# Side-chain preferences of a minibinder against a THAP-type domain

The target is a THAP-type domain-containing protein from Boreoeutheria, represented by a sequence that may cover only one domain: MVKCCSAIGCASRCLPNSKLKGLTFHVFPTDEKVKRKWVLAMKRLDVNAAGMWEPKKGDVLCSRHFKKTDFDRTTPNIKLKPGVIPSIFDSPSHLQTESSGSVFF

The starting design is a minibinder of 90 residues: SPYAGMSKAERRRFADATLAEMRRRVAKPGPLSASEMQAIAEMVIKVMDAVDEQPKIKRAFIKAAREILKDRPDIKKFADKIMAVYEDDQ

Modelled complex:
């Protein structure tokens, strides 16, 4: 099964090509407070249900959403440091300014 | 984080500006739409992220936001859930 990054608007998938590009994929933490901070950072919210998206077992977030310093490189496997929160969610779409050229008053 | 370069004073001004905008959005007559509630929720998340390491600003924002939202229980309940994620076990 191909794992898809859980971030809204992120197309990262765990494919052989992804490994060649240096992408890694990380499961959501089991610590409930840290997990909820991940969900809030991703802005996956459901205001109608007064709730937050709930990650399922096996859901992942790709390495694009973390700073290089968020990773512990002292082990054979590249792992996130304990308690880190993803912080990189900007869109590269030269930005919504040009796409908003369609008039919406 | 997008707030890493902000001074404490800049973080306070960001929080205060956000409170002012929240006041305007909840002051309109009639119920808030889902998109309006989403926008307020995102404003709360942004401030909580920006002031998470600033305990006095964080507490002041939480208190003010609860007061602003007191008569809008649907969005207040959701905002409280968001802010609780950042509180230090209070």

The site centres on a target helix that carries the basic residues K33, R36 and K37, followed by the nonpolar L40 and A41. The target chain then passes through a loop bearing K43 and L45, a short helical stretch with V47 and N48, and another loop with A50, G51 and M52. It thus offers a hydrophobic patch edged with positive charge.

The binder meets this surface mainly through its second and fourth helices. Helix 2 presents Q38, E42 and I45, and helix 4 presents F78, K81, I82, V85 and Y86. In the adjoining binder loops, D52 and D89 form salt bridges with target K37 and K33, respectively.

All structures and changes in binding described here come from computation, not from measurement. Each step makes one mutation in the baseline, meaning the best design up to that point, and is judged against it.

## The helical faces over target L40 and V47

The first step, Q38I in helix 2, is predicted to be tolerated, with no clear gain. Isoleucine rests against target V47 as the glutamine does, so either side chain can cover this nonpolar spot. Elsewhere, binder Y86 gains contact with target K37, while binder I45 parts from target L45 and binder E87 loses its backbone hydrogen bond to target K33. These shifts appear minor or offsetting, and the starting design remains the baseline.

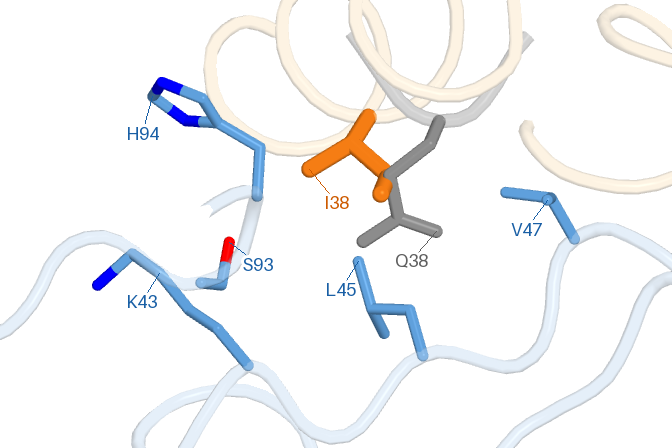
Q38I, with the old side chain in gray, the new one in orange and target residues, including K43, L45 and V47, in blue. These views use one predicted model apiece and draw its polar contacts as dashes; the discussion ignores those that don't recur across predictions.

Further along the same helix, I45Y is predicted to impair binding. The isoleucine lies against target L40 and L45, a natural pairing of aliphatic side chains. With tyrosine, the binder cannot be placed reliably on the target. A long ring ending in a hydroxyl may fit poorly between the leucines, although no dependable structure confirms this. The mutation is set aside.

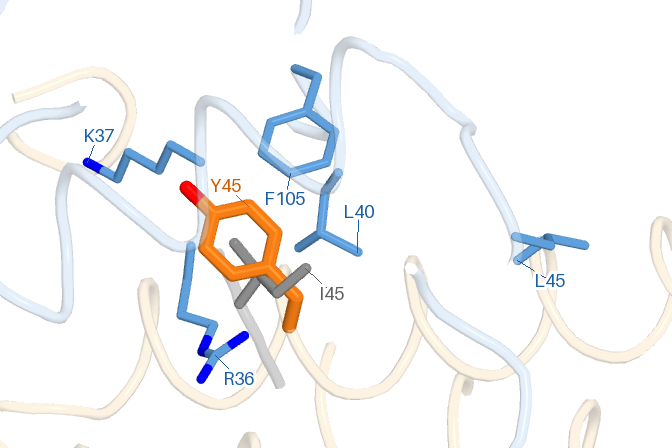
I45Y, shown with target R36, K37, L40 and L45.

V85F, in helix 4, is expected to reduce affinity. The valine nestles among target R36, K37 and L40, where it can meet both the leucine and the hydrocarbon stems of the basic residues. The phenylalanine variant has no trustworthy bound arrangement, possibly because the ring needs more room than the facing helices allow. Valine stays.

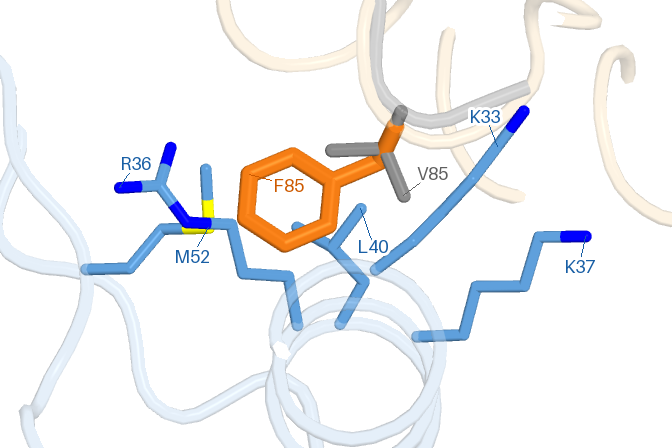
V85F laid onto the earlier design's pose, with target K33, R36, K37, L40 and M52.

With F78L, also in helix 4, the modelled interface improves greatly. Phenylalanine touches target L45, V47, A50 and G51, and leucine keeps all of these except L45. The new contacts arise on helix 2, where binder Q38 hydrogen-bonds to the backbone of target K43, and binder I45 and K46 settle against that same lysine. A plausible reading is that the smaller hydrophobic side chain suits the surface around target A50 and G51 and lets the neighbouring binder helix sit closer. F78L is carried forward into the baseline.

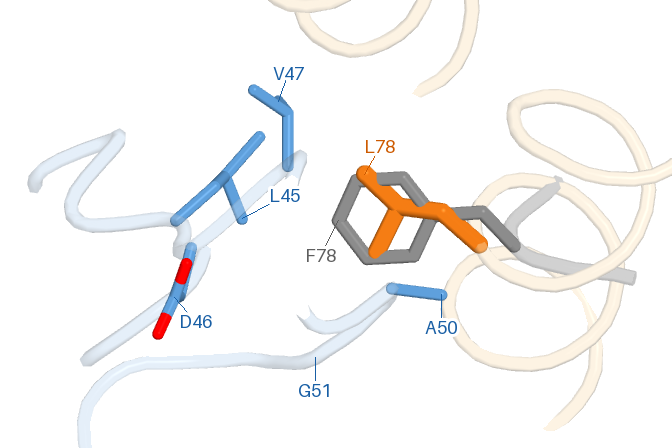
F78L beside target L45, D46, V47, A50 and G51.

On this new background, I45Q in helix 2 is predicted to be severely damaging. Isoleucine now spans target L40, K43 and L45, whereas glutamine reaches only L40, adding a hydrogen bond to its backbone. Binder Q38 also loses its hydrogen bond to target K43 and its contact with target L45, and binder K46 separates from target K43. The new polar interaction seems a poor exchange for a fitted hydrophobic side chain, and isoleucine is retained.

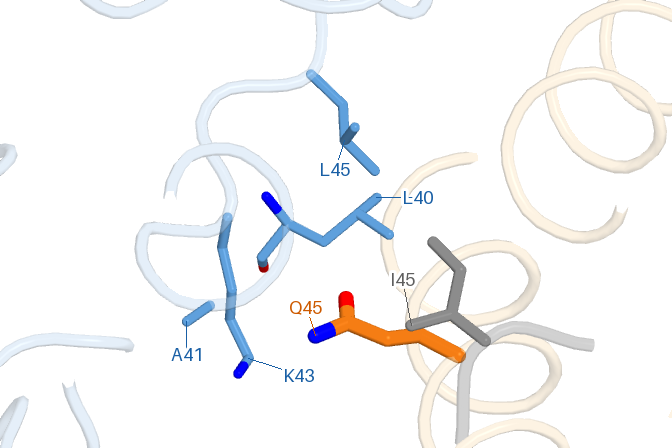
I45Q with target L40, A41, K43 and L45.

## The rim of the site

A34E, in helix 2, is expected to leave affinity about the same. Alanine only grazes target V47 and N48, while the longer glutamate lies against both and hydrogen-bonds to N48. At an exposed edge, such a bond may do little more than replace one made with water, which would explain why added contact brings no clear benefit. The baseline keeps alanine.

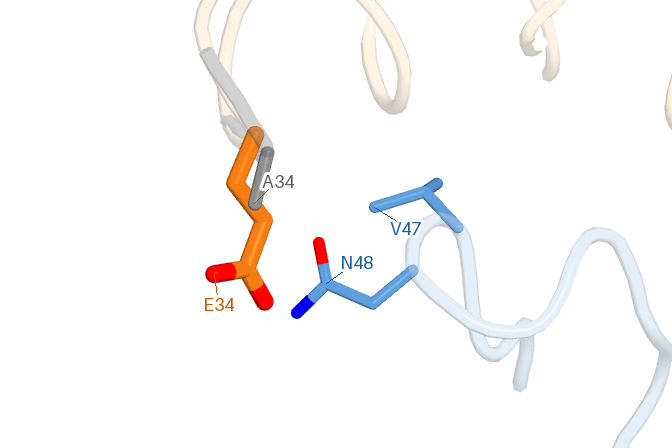
A34E next to target V47 and N48.

The modelled interface is essentially unchanged by K81N in helix 4. Lysine and asparagine each form a hydrogen bond to the backbone of target A50. Since a short, neutral amide can stand in, neither the charge nor the full length of lysine appears necessary. The mutation is not adopted.

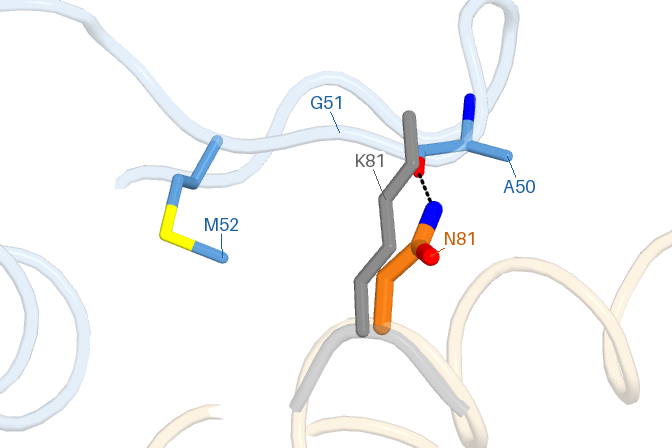
K81N with target A50, G51 and M52.

E87Q, in the binder's C-terminal loop, is predicted to be tolerated. The glutamate residue makes a backbone hydrogen bond with target K33, whereas glutamine has no persistent partner. Contacts between binder K46 and target K43, and between binder V85 and target K37, also lapse. The bond to K33 likewise disappears without penalty in Q38I, suggesting that it contributes little. The baseline stays as it is.

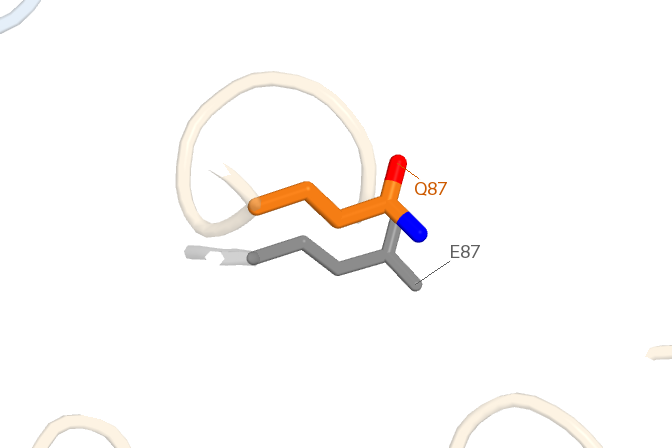
E87Q, with no target residue near enough to be drawn.

Next, K77I in helix 4 is predicted to have no appreciable effect on binding. Both side chains lean on target A50. The methylene groups of lysine probably already provide what nonpolar contact this small residue can use, and lysine is kept.

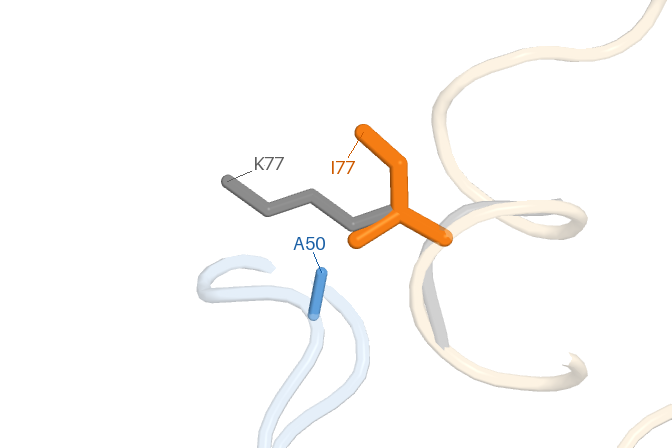
K77I beside target A50.

Shortening an acidic side chain of helix 2 by E42D is predicted to impair binding. Aspartate still touches target K43, as glutamate does, but binder I45 and K46 lose contact with that lysine. Binder Q38 gives up its hydrogen bond to the K43 backbone and gains contact with target V47. Because the charge is conserved, the likely cause is reach: the extra methylene of glutamate may let the lysine lie where the other binder residues can meet it. Glutamate remains.

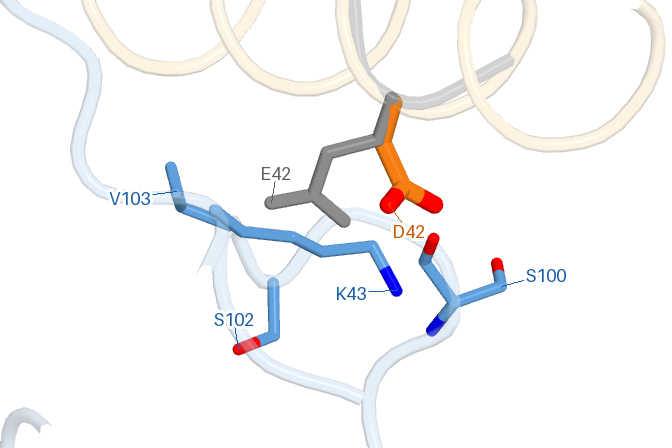
E42D, with the old binder laid onto the new pose and target K43, S100, S102 and V103 drawn.

## Helix 4 and the surface from target L40 to M52

L78N is expected to reduce affinity sharply. Leucine covers target V47, A50 and G51, but with asparagine no reliable complex emerges. The two side chains are broadly alike in size and branching, which points to polarity as the problem, since an amide is costly to bury against a largely nonpolar surface. Taken with F78L, this suggests a preference for a hydrophobic residue of moderate size. The baseline keeps leucine.

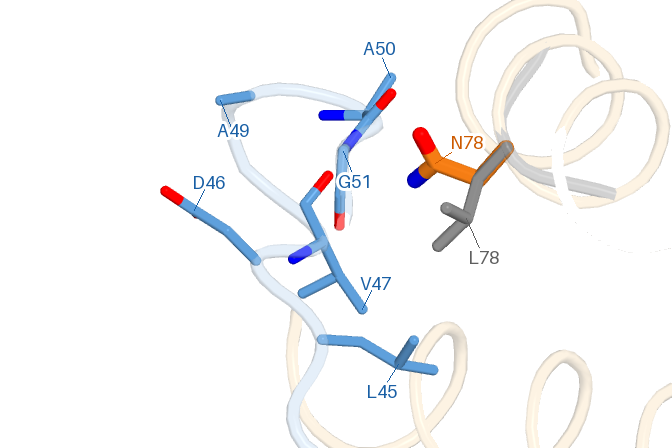
L78N laid onto the earlier design's pose, with target residues including L45, V47, A50 and G51.

One helical turn along, the modelled interface deteriorates markedly with I82W. Isoleucine sits against target L40, while the position of the tryptophan variant on the target is too uncertain for contacts to be assigned. Tryptophan is also hydrophobic, so its bulk and shape are the likelier obstacles, as inferred for V85F. The mutation is dropped.

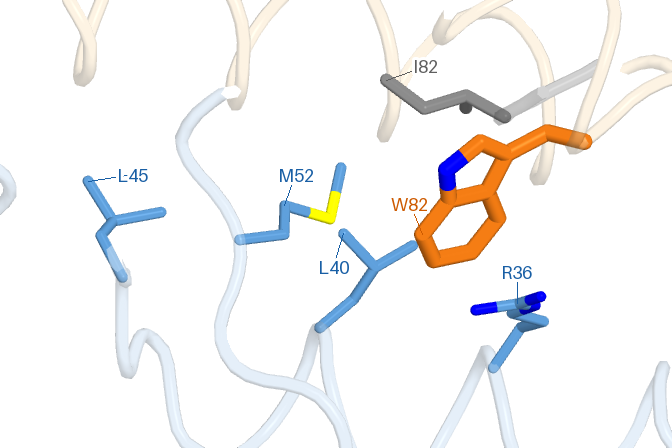
I82W with target R36, L40, L45 and M52.

K81W is predicted to be highly damaging. In place of the lysine's hydrogen bond to the backbone of target A50, tryptophan lies across target R36, L40 and M52, and the binder shifts. Binder L78 gains contact with target M52, but on helix 2, Q38 and K46 lose their interactions with target K43, and I45 leaves target L45. The ring seems to win local packing at the expense of the wider fit. Given the neutral K81N result, the cause is more probably bulk or the missing hydrogen bond than the loss of charge. Lysine is retained.

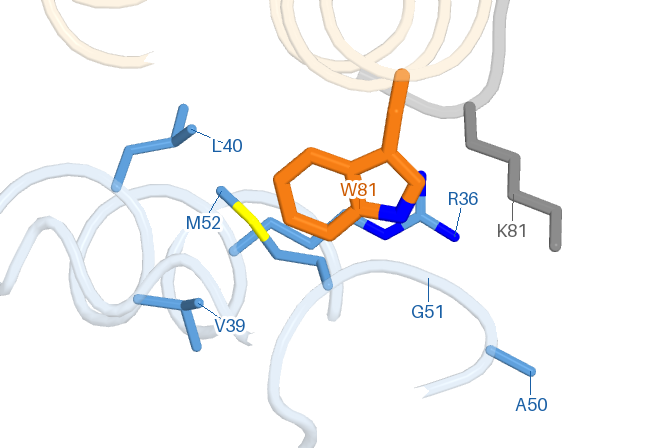
K81W among target R36, V39, L40, A50, G51 and M52.

## Helix 2 and the loop at target K43

K46N is predicted to improve binding. The binder's lysine lies against target K43, bringing like charges close together, whereas asparagine forms a hydrogen bond with it. The gain may come from relief of repulsion, from the new bond or from both, and this step cannot separate them. The baseline becomes F78L + K46N.

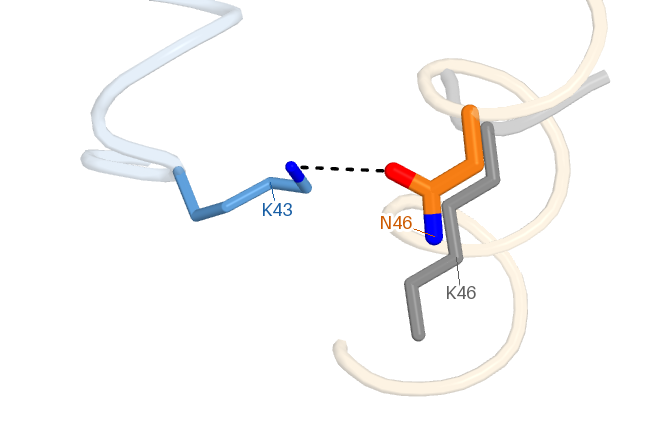
K46N facing target K43.

At the adjacent position, I45M is expected to reduce affinity greatly. Methionine preserves the isoleucine's contacts with target L40 and K43 but misses target L45, and the hydrogen bond from binder N46 to target K43 disappears. Hydrophobic character alone therefore seems insufficient. A flexible, unbranched chain may brace this region less well than the compact, β-branched isoleucine, which stays in place.

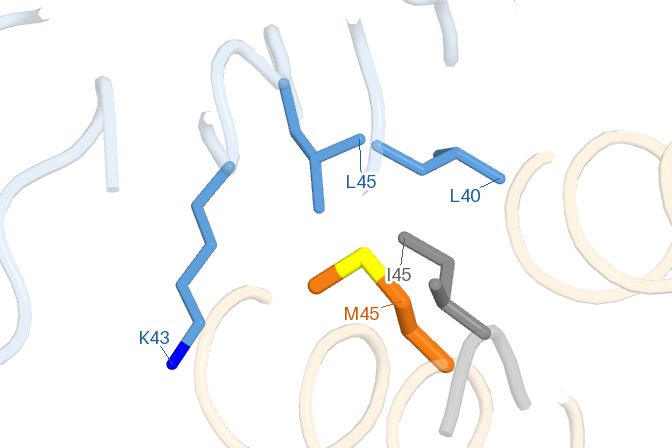
I45M with target L40, K43 and L45.

The modelled interface deteriorates severely with I45E. Isoleucine bridges target L40, K43 and L45, but the glutamate variant yields no credible binding geometry. Although a carboxylate could in principle pair with the target lysine, it would probably have to shed water beside the leucines, at considerable cost. That interpretation agrees with the result for glutamine, and the mutation is rejected.

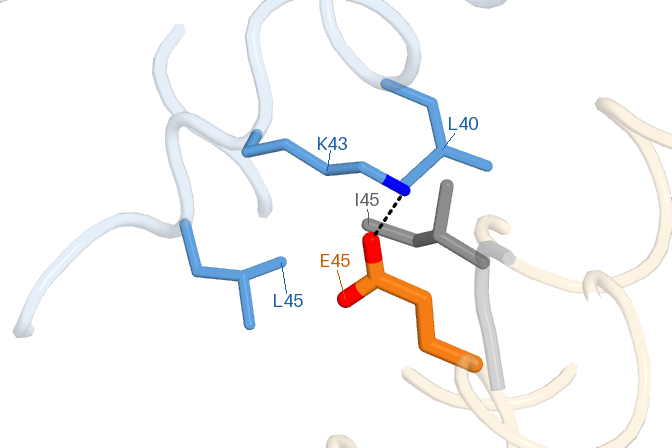
I45E shown against target L40, K43 and L45.

## The N-terminus and the far end of helix 2

S1M, at the binder's N-terminus, is predicted to impair binding. Serine makes only glancing contact with target K67 and S87, and methionine makes no lasting contact with the target. These contacts do not explain the result. Serine is kept.

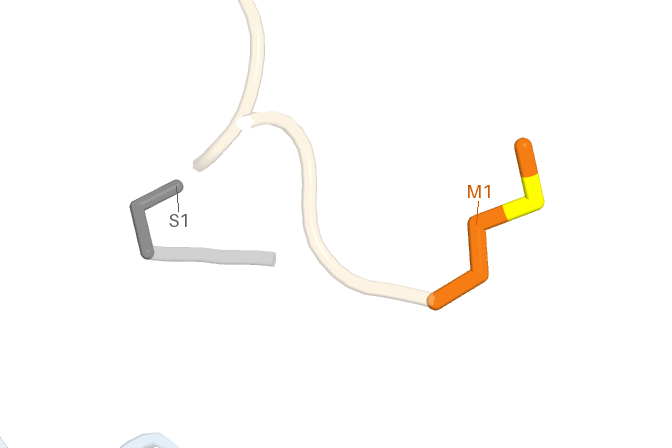
S1M, with the old binder laid onto the new pose and no target residue close enough to be drawn.

D49M, late in helix 2, is expected to enhance affinity. Aspartate has no consistent partner on the target, whereas methionine reaches target A41. Its long nonpolar side chain presumably extends the hydrophobic contact around target L40 onto the neighbouring alanine, whose methyl group offers little to a carboxylate. The mutation joins F78L and K46N in the baseline.

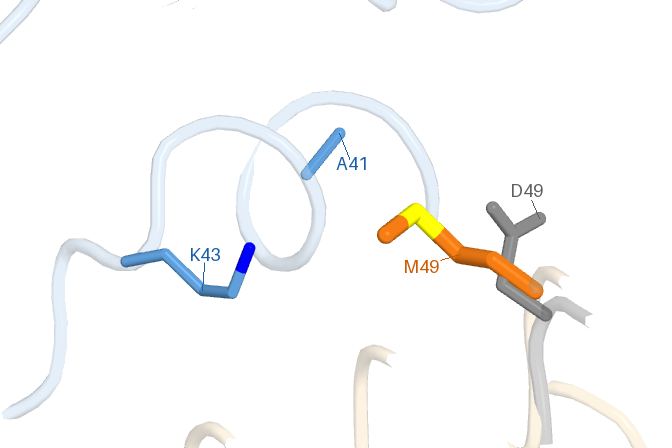
D49M beside target A41 and K43.

One turn back along the helix, I45L is predicted to be damaging. Like methionine, the new leucine touches target L40 and K43 but not target L45. Binder I82 picks up contact with target L45, yet binder Q38 and E42 lose their interactions with target K43, and binder P2 parts from target S87. Leucine and isoleucine are isomers, so the placement of the branch appears to matter even when size and hydrophobicity are matched. Isoleucine is retained.

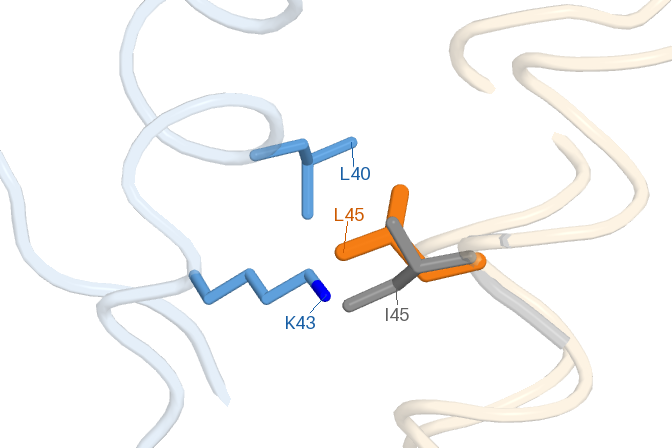
I45L, with the old binder laid onto the new pose and target L40 and K43 drawn.

## The interface as a whole

The best design overall is F78L + K46N + D49M, which has a confidently modelled interface and is predicted to bind far better than the starting design.

Its sequence is: SPYAGMSKAERRRFADATLAEMRRRVAKPGPLSASEMQAIAEMVINVMMAVDEQPKIKRAFIKAAREILKDRPDIKKLADKIMAVYEDDQ

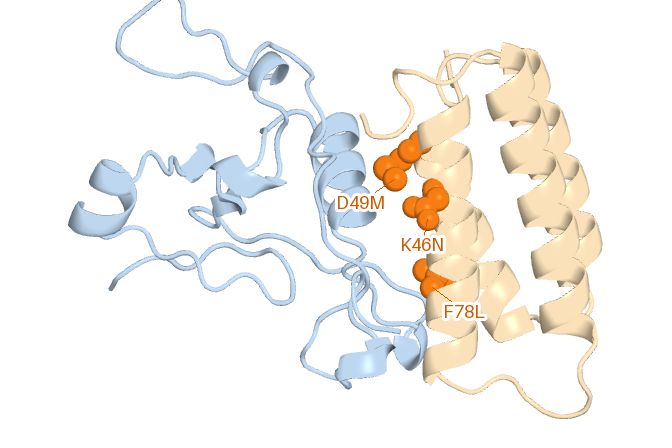
The whole final complex, with the target in pale blue, the binder in pale orange and the side chains that differ from the start as orange spheres.

The predictions favor a binder that covers the target's hydrophobic patch with closely fitted aliphatic side chains. At binder position 45, facing target L40, K43 and L45, isoleucine ranks above every alternative tried, including leucine and methionine. At binder position 78, over target V47, A50 and G51, leucine is strongly preferred to both phenylalanine and asparagine. Binder I82 and V85 join Y86 around target L40, and methionine at binder position 49 extends the covered surface to target A41.

Around target K43, the favored arrangement combines binder E42 in preference to the shorter aspartate with a neutral hydrogen-bonding partner, N46, in preference to lysine. Binder Q38 bonds to the target backbone there, though its replacement is tested only in a design lacking that bond. Binder position 81 accepts lysine or asparagine, both of which reach the backbone of target A50. The salt bridge from binder D52 to target K37 persists, but its contribution is untested. Binder positions 34, 77 and 87 each tolerate the one substitution tried.

The predictions argue against enlarging binder positions 45, 81, 82 or 85 with aromatic rings, against polar side chains at 45 or 78 and, for no evident structural reason, against methionine at position 1. Overall, they favor a snug nonpolar centre with polar partners of suitable length and charge beside target K43.